Interviewer: The target is the excreted virulence factor EspC from Actinospica: MGDSFTADPSAIFQLGSEFEDQARALASSVPGFSGSAFSIGEAFGLLGACDGALSKYMAMLKNTVNGLEQLAEVWDRTGQQLQLTARAYLDVDTECAQSFAEIGGGAQ

The starting design is a 91-residue minibinder: SKEEDPEKPFLKFMKDQFQKQITMIEKLIDFLDNPELRKFYKKILKQQRKMLESFEKSVSKNSKDSKEVKKFVKLLEKQVKDFRKILKKYS

Computed backbone of the complex, before any changes:
Amino acid sequence: MGDSFTADPSAIFQLGSEFEDQARALASSVPGFSGSAFSIGEAFGLLGACDGALSKYMAMLKNTVNGLEQLAEVWDRTGQQLQLTARAYLDVDTECAQSFAEIGGGAQ
Amino acid sequence: SKEEDPEKPFLKFMKDQFQKQITMIEKLIDFLDNPELRKFYKKILKQQRKMLESFEKSVSKNSKDSKEVKKFVKLLEKQVKDFRKILKKYS
């Protein structure tokens, strides 16, 4: 039994592109979120909120932004890795086809 | 129409993104033949569903509930860590 890809390598490549597109969409939205959330934090401080409450808000915002940026990075790398995997499967498939043609289809 | 909806455009965007990501991971699992990668992405799928749930709870409980937001951030960090581990193995 040969090692076979259960889906068309082209479909895997395209799914990798979707991962990269989603990573880009997420990364491009984070600056807008950060700016809006920062403006809320400024209004919070201007209304005379406790320094402790403002500090906790800003820390949670920073951690959330950092987490989202890191997630976008790994999704982008995952998309790139899927594309590399699809190309590797295509290369193996080409070798199998060439071996089959040379032997007349009798060997694995 | 939005009345006094506390949700912001970013919150709706994030919900939509998590839902789309769940669909993408489901498609990926269907395409993969490698048992280790299938098991990994089933774990990621479970994490993604937990992230969506945690995000929705964070929104509904006001922004000052740091426990639910901390849970969401920990889920982000865990997924990043898990992805980095598998990407290192297969790079």
């Amino acid at each position: 039994m040969g090692d076979s890809f259960t889906a068309d390598p082209s479909a895997i490549f395209q799914l990798g592109s979707e991962f990269e597109d989603q990573a880009r969409a997420l990364a491009s939205s984070v600056p807008g979120f950060s700016g809006s959330a920062f403006s809320i934090g400024e209004a919070f401080g201007l209304l005379g909120a406790c320094d402790g409450a403002l500090s906790k808000y800003m820390a949670m915002l920073k951690n959330t932004v950092n987490g989202l940026e890191q997630l976008a990075e790994v999704w982008d790398r995952t998309g790139q890795q899927l594309q590399l995997t699809a190309r590797a499967y295509l290369d193996v498939d080409t070798e199998c086809a060439q071996s089959f043609a040379e032997i007349g289809g009798g060997a694995q | 129409s939005k009345e006094e909806d506390p949700e912001k455009p970013f919150l709706k965007f994030m919900k939509d993104q998590f839902q789309k990501q769940i669909t993408m991971i489901e498609k990926l699992i269907d395409f993969l033949d490698n048992p280790e990668l299938r098991k990994f992405y089933k774990k990621i799928l479970k994490q993604q569903r937990k992230m969506l749930e945690s995000f929705e709870k964070s929104v509904s409980k006001n922004s000052k509930d740091s426990k639910e937001v901390k849970k969401f951030v920990k889920l982000l960090e865990k997924q990043v860590k898990d992805f980095r581990k598998i990407l290192k193995k297969y790079s």

Where do they meet?

Designer: Mostly along the target's helices. Binder helix 1 covers target L15, F19, L26, F33 and W75, while helix 3 follows the target from M60 to R77. All structures and binding changes here are computed predictions, not measurements.

Interviewer: The first step mutates the binder with F13Y+K20Y+L32Q. What happens?

Designer: It is predicted to destabilize the complex. Binder F13 and K20 originally rest against target S29 and Q22, while L32 has no stable partner. The variant cannot be placed reliably, so the cause is unclear.

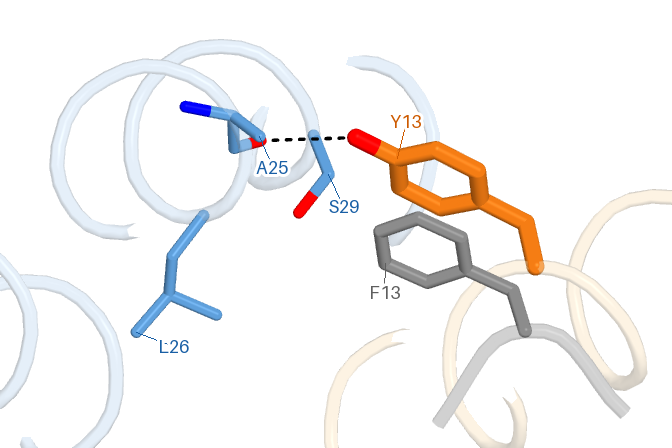
Binder F13Y is shown with target A25, L26 and S29, with the old side chain gray, the new orange and target residues blue. These views use one predicted model apiece and draw its polar contacts as dashes; the text follows the consensus of the predictions, so the two can differ.

Interviewer: And M24Q+L76K+L87I?

Designer: Strong destabilization is predicted. Binder M24 sits among target E18, F19, Q22 and W75, L76 against target G67 and L68, and L87 against target R77. The new pose is uncertain, but polar groups at 24 and 76 may suit those partly greasy surfaces poorly.

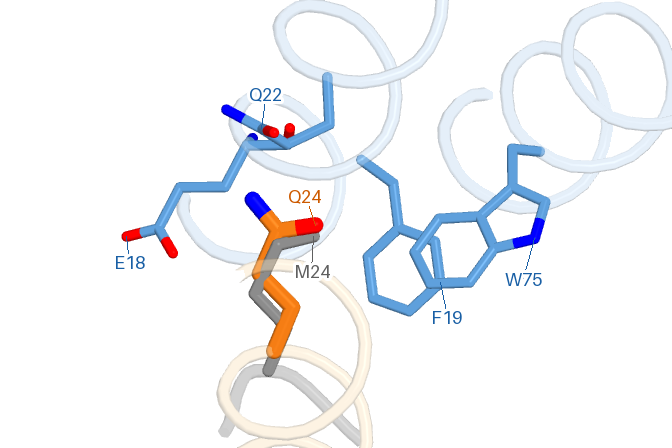
Binder M24Q is overlaid on the earlier pose beside target E18, F19, Q22 and W75.

Interviewer: What about K8R alone?

Designer: Predicted stability hardly moves. Neither positive side chain holds a target contact from this spot in helix 1, and new contacts elsewhere, including binder F10 with target I40, bring no clear benefit.

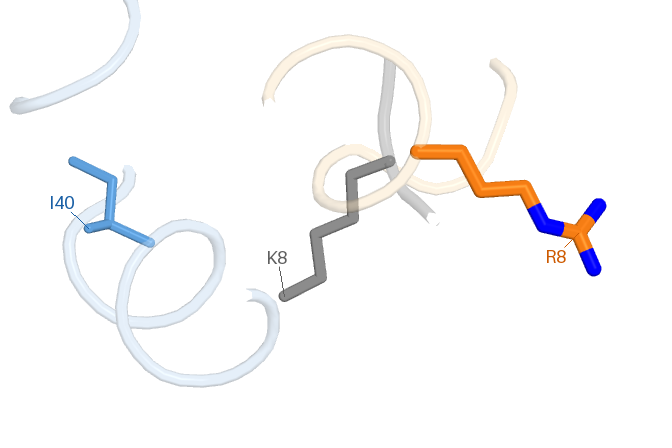
Binder K8R is shown with target I40.

Interviewer: How does M24I+L28D+D30N fare?

Designer: It is predicted to destabilize the complex, leaving no dependable pose. Binder L28 nestles against target L15, F19 and L82, where burying aspartate would probably be costly. Position 24 also changes shape, though, and binder D30, without a steady contact, loses its charge.

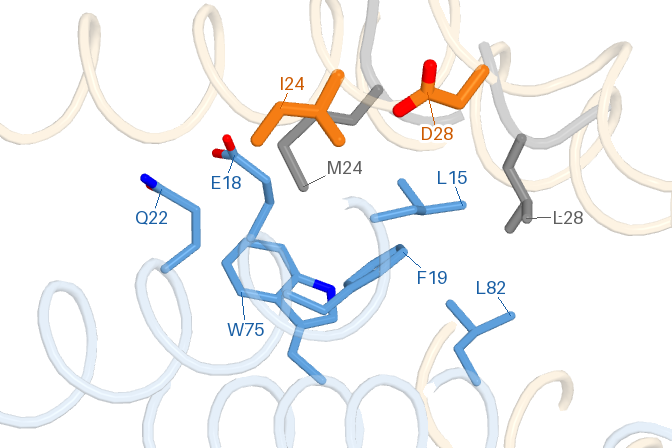
Binder M24I+L28D is shown with target L15, E18, F19, Q22, W75 and L82.

Interviewer: And Q17M?

Designer: The prediction is essentially unchanged. Binder Q17, in helix 1, grazes target Q22, A25 and L26. Methionine settles against that leucine, but without an evident advantage.

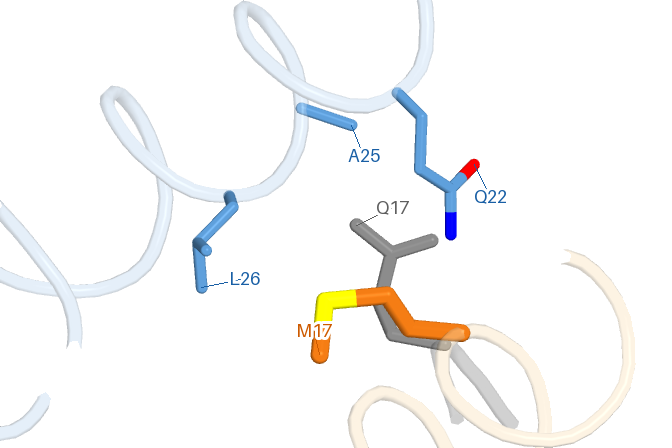
Binder Q17M appears beside target Q22, A25 and L26.

Interviewer: What comes of F10L+Q79M+V80Y?

Designer: This step is predicted to destabilize the complex severely. Binder F10 normally meets target F33, while Q79 and V80 in helix 3 share target L71, with V80 also reaching target Q70. Tyrosine may be too bulky for the valine's place, but without a trustworthy pose the three mutations remain equal suspects.

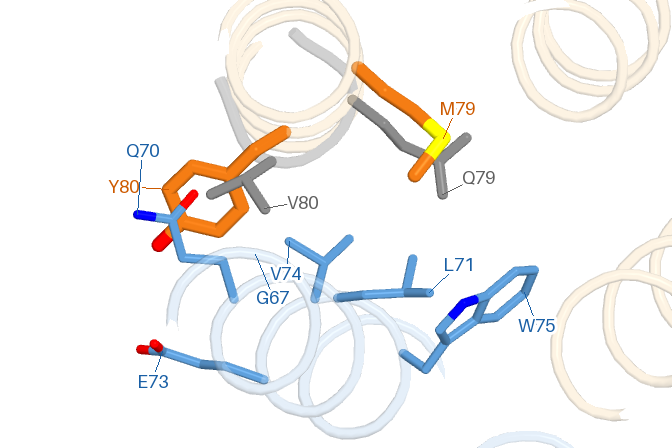
Binder V80Y+Q79M is shown with target G67, Q70, L71, E73, V74 and W75.

Interviewer: And F10N+Q48N+R84H?

Designer: A less stable complex is predicted. The mutations replace binder F10 against target F33, Q48 in helix 2, which skims target W75, and R84, which forms a salt bridge with target E73. Losing the aromatic contact or the charge pair could matter, although the new arrangement is unresolved.

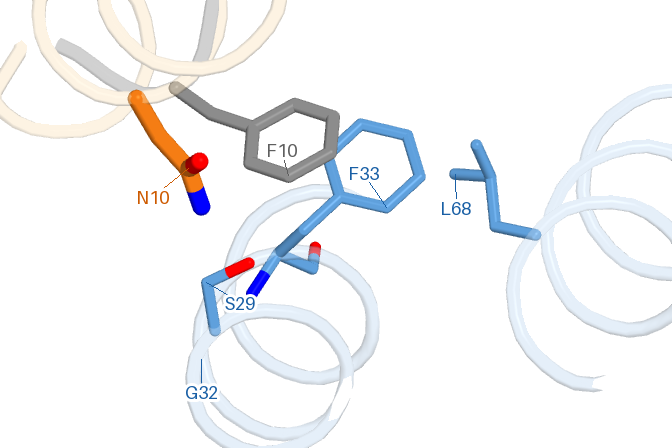
Binder F10N is overlaid on the earlier pose beside target S29, G32, F33 and L68.

Interviewer: What does Q17I do?

Designer: It is predicted to be neutral. Of glutamine's light contacts, isoleucine keeps only the one with target Q22, and binder L28 loses contact with target F19. Position 17 seems tolerant.

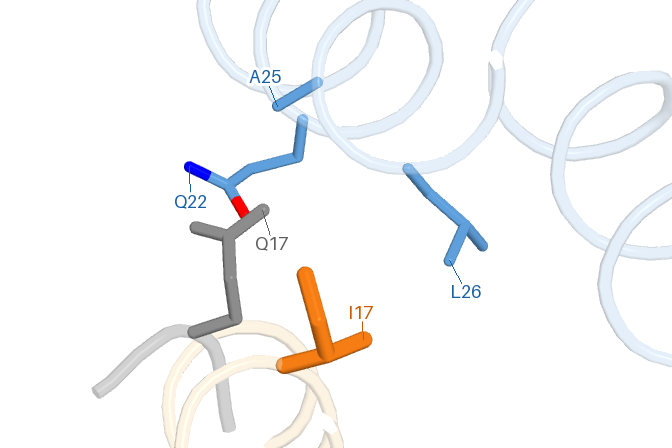
Binder Q17I appears beside target Q22, A25 and L26.

Interviewer: And K20T?

Designer: Predicted stability stays level. Threonine lies against target Q22 as lysine does, so this helix 1 contact apparently needs neither length nor charge. The starting design is still the current lead.

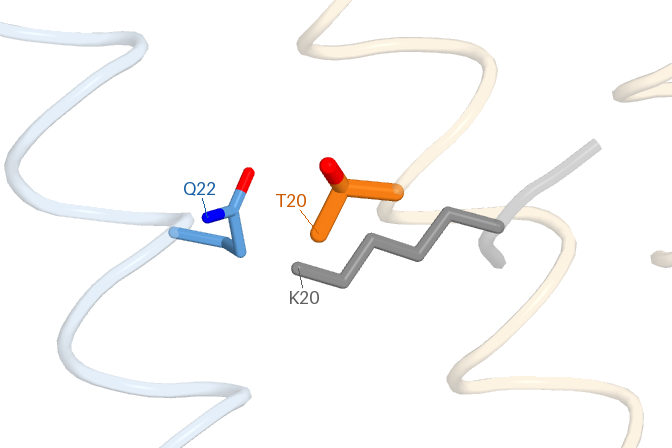
Binder K20T is shown with target Q22.

Interviewer: What about F83I?

Designer: It is predicted to stabilize the complex greatly, and becomes the current lead. In helix 3, phenylalanine contacts target V74, whereas isoleucine reaches both V74 and W75. The pose shifts: binder Y41 and I44 in helix 2 close onto target W75 as binder M24 leaves it, and binder F72 gains target L68. The smaller, branched side chain probably lets the helices settle more snugly around the tryptophan.

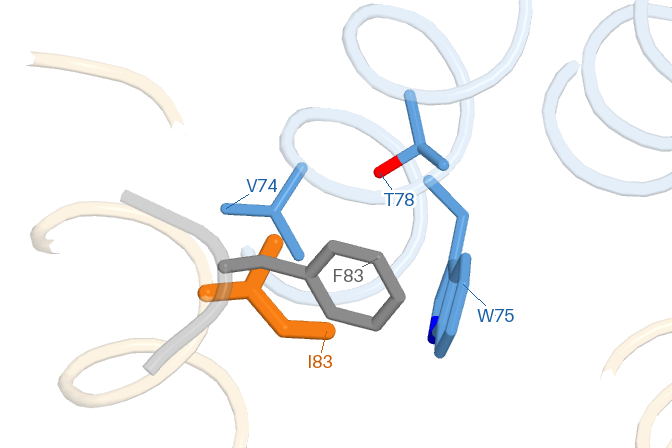
Binder F83I is shown with target V74, W75 and T78.

Interviewer: With F83I carried forward, how does L37Y fare?

Designer: No real change is predicted. Binder L37 in helix 2 touches target F100, while tyrosine finds no lasting partner. Binder Q21 gains target F19, and the current lead stays as it is.

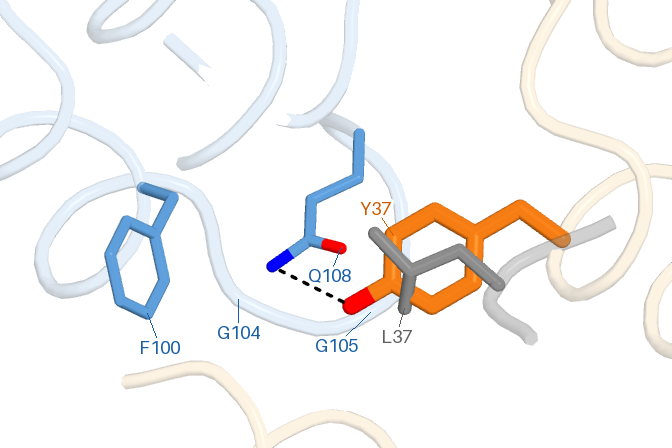
Binder L37Y appears with target F100, G104, G105 and Q108.

Interviewer: And Q21E+F31L+L76N?

Designer: Together they are predicted to destabilize the complex sharply. Binder Q21 rests on target W75, F31 on target A11, I12 and L15, and L76 on target G67 and L68. No reliable pose emerges, but a charge beside the tryptophan and an amide beside target L68 are both plausible costs.

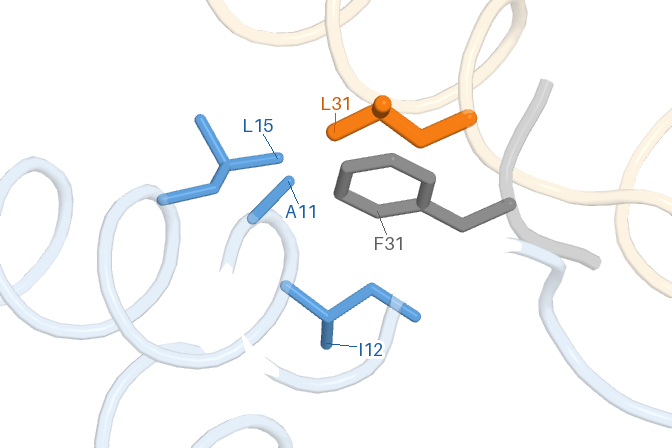
Binder F31L is shown with target A11, I12 and L15.

Interviewer: What happens with L11T+M14I+S91Y?

Designer: The predicted effect is negligible. Binder positions 11 and 91 begin without steady partners; now T11 grazes target A43 and Y91 lies against target Q81. Binder I14 keeps methionine's contact with target L68 but loses L26. Elsewhere, binder K8 gains a hydrogen bond to the backbone of target E42, while binder Q79 loses one to target W75. Gains and losses may cancel.

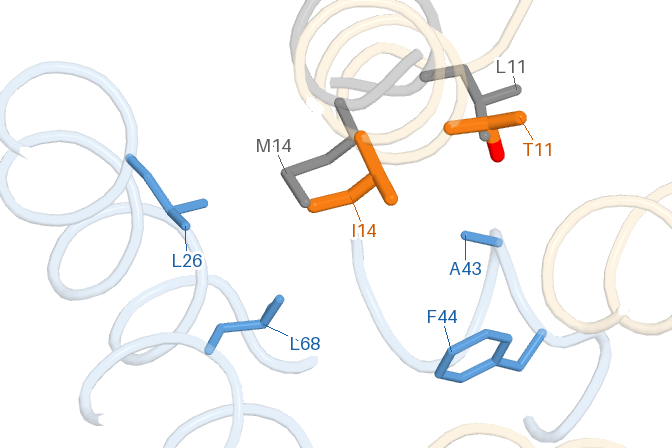
Binder M14I+L11T is shown with target L26, A43, F44 and L68.

Interviewer: And M24L+F31L+S66L?

Designer: This combination is predicted to stabilize the complex, and joins F83I in the current lead. Binder L24 keeps target E18, F19 and Q22 and adds L15. Binder L31 gives up target L15, keeps A11 and I12, and hydrogen-bonds through its backbone to target T6. In a binder loop, position 66 trades target M60 for K56. Binder D33 also gains hydrogen bonds to the backbone of target F5 and A7. A smaller residue at 31 may let that target loop approach, but no single mutation can be credited.

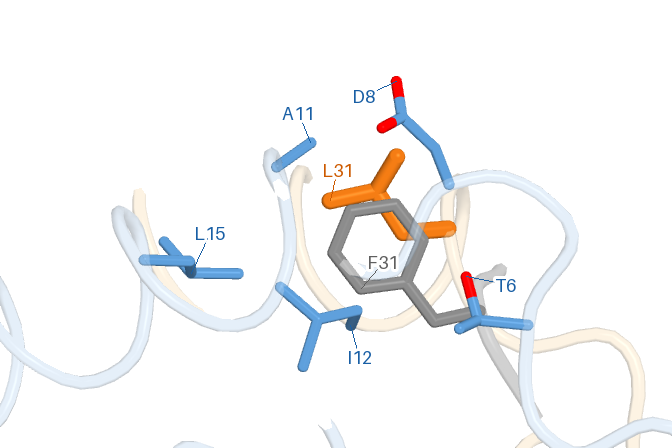
Binder F31L appears with target T6, D8, A11, I12 and L15.

Interviewer: What does P6A+F10V+T23K do on that background?

Designer: It leaves predicted stability about the same. Binder positions 6 and 23 hold no steady target contact before or after. Valine at 10 still meets target F33, now joined by binder M14, so an aromatic ring seems dispensable here.

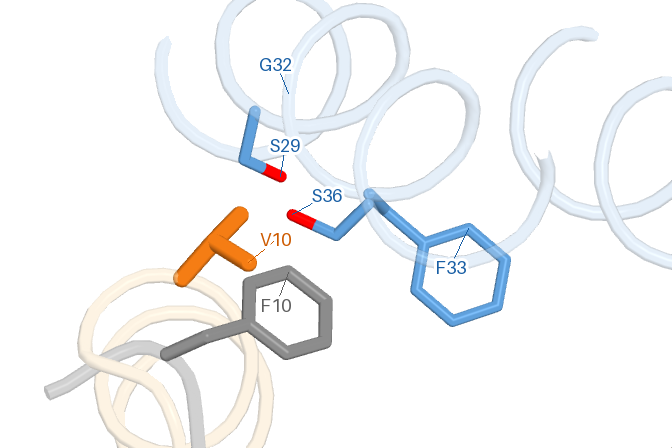
Binder F10V is shown with target S29, G32, F33 and S36.

Interviewer: And K27N?

Designer: It is predicted neither to stabilize nor to destabilize the complex. Both side chains lean on target L15 from helix 1, which suggests the charge contributes little.

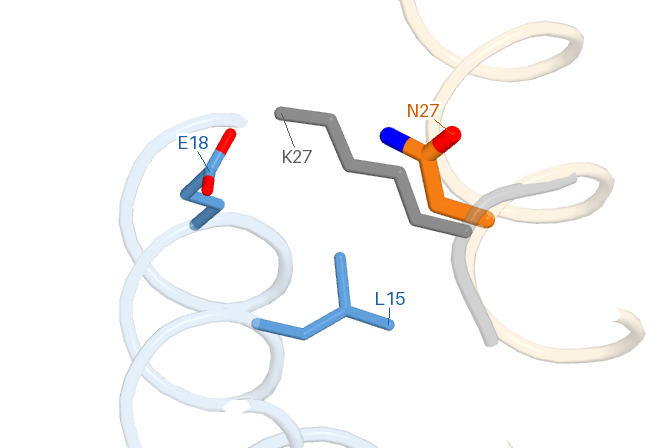
Binder K27N appears beside target L15 and E18.

Interviewer: Which design comes out best overall?

Designer: The one carrying M24L+F31L+S66L+F83I. It is predicted to form a far more stable complex than the start, with a confidently modelled interface. Its sequence is: SKEEDPEKPFLKFMKDQFQKQITLIEKLIDLLDNPELRKFYKKILKQQRKMLESFEKSVSKNSKDLKEVKKFVKLLEKQVKDIRKILKKYS

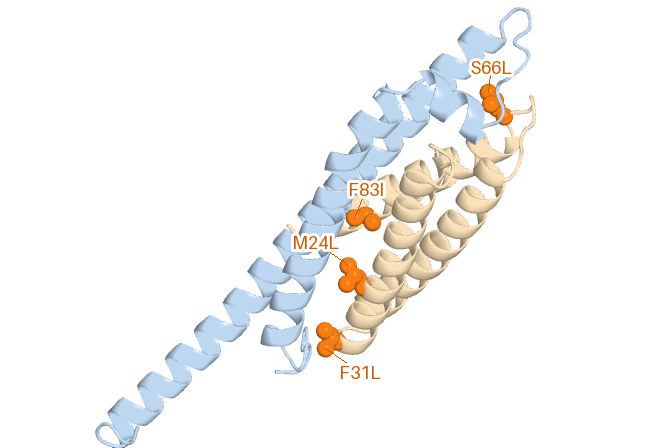
The whole final complex is shown with the target pale blue, the binder pale orange and the side chains of M24L+F31L+S66L+F83I as orange spheres.

Interviewer: So what does this target want from a binder?

Designer: The predictions favor well-fitted hydrophobic side chains over sheer bulk. The clearest case is isoleucine at binder 83, against target V74 and W75, with binder Y41 and I44 also meeting that tryptophan. They favor leucines at binder 24, 28 and 31 along the target patch from A11 to F19, with backbone hydrogen bonds to the neighbouring target loop. The best design also keeps binder L76 and V80 near target L68 and L71, a hydrophobic residue at binder 10 facing target F33, and binder R84 paired with target E73.

Binder positions 8, 17, 20 and 27 look tolerant. The predictions lean against polar or charged residues at 24, 28 and 76, and a large ring at 80, though each of those warnings rests on steps with several mutations.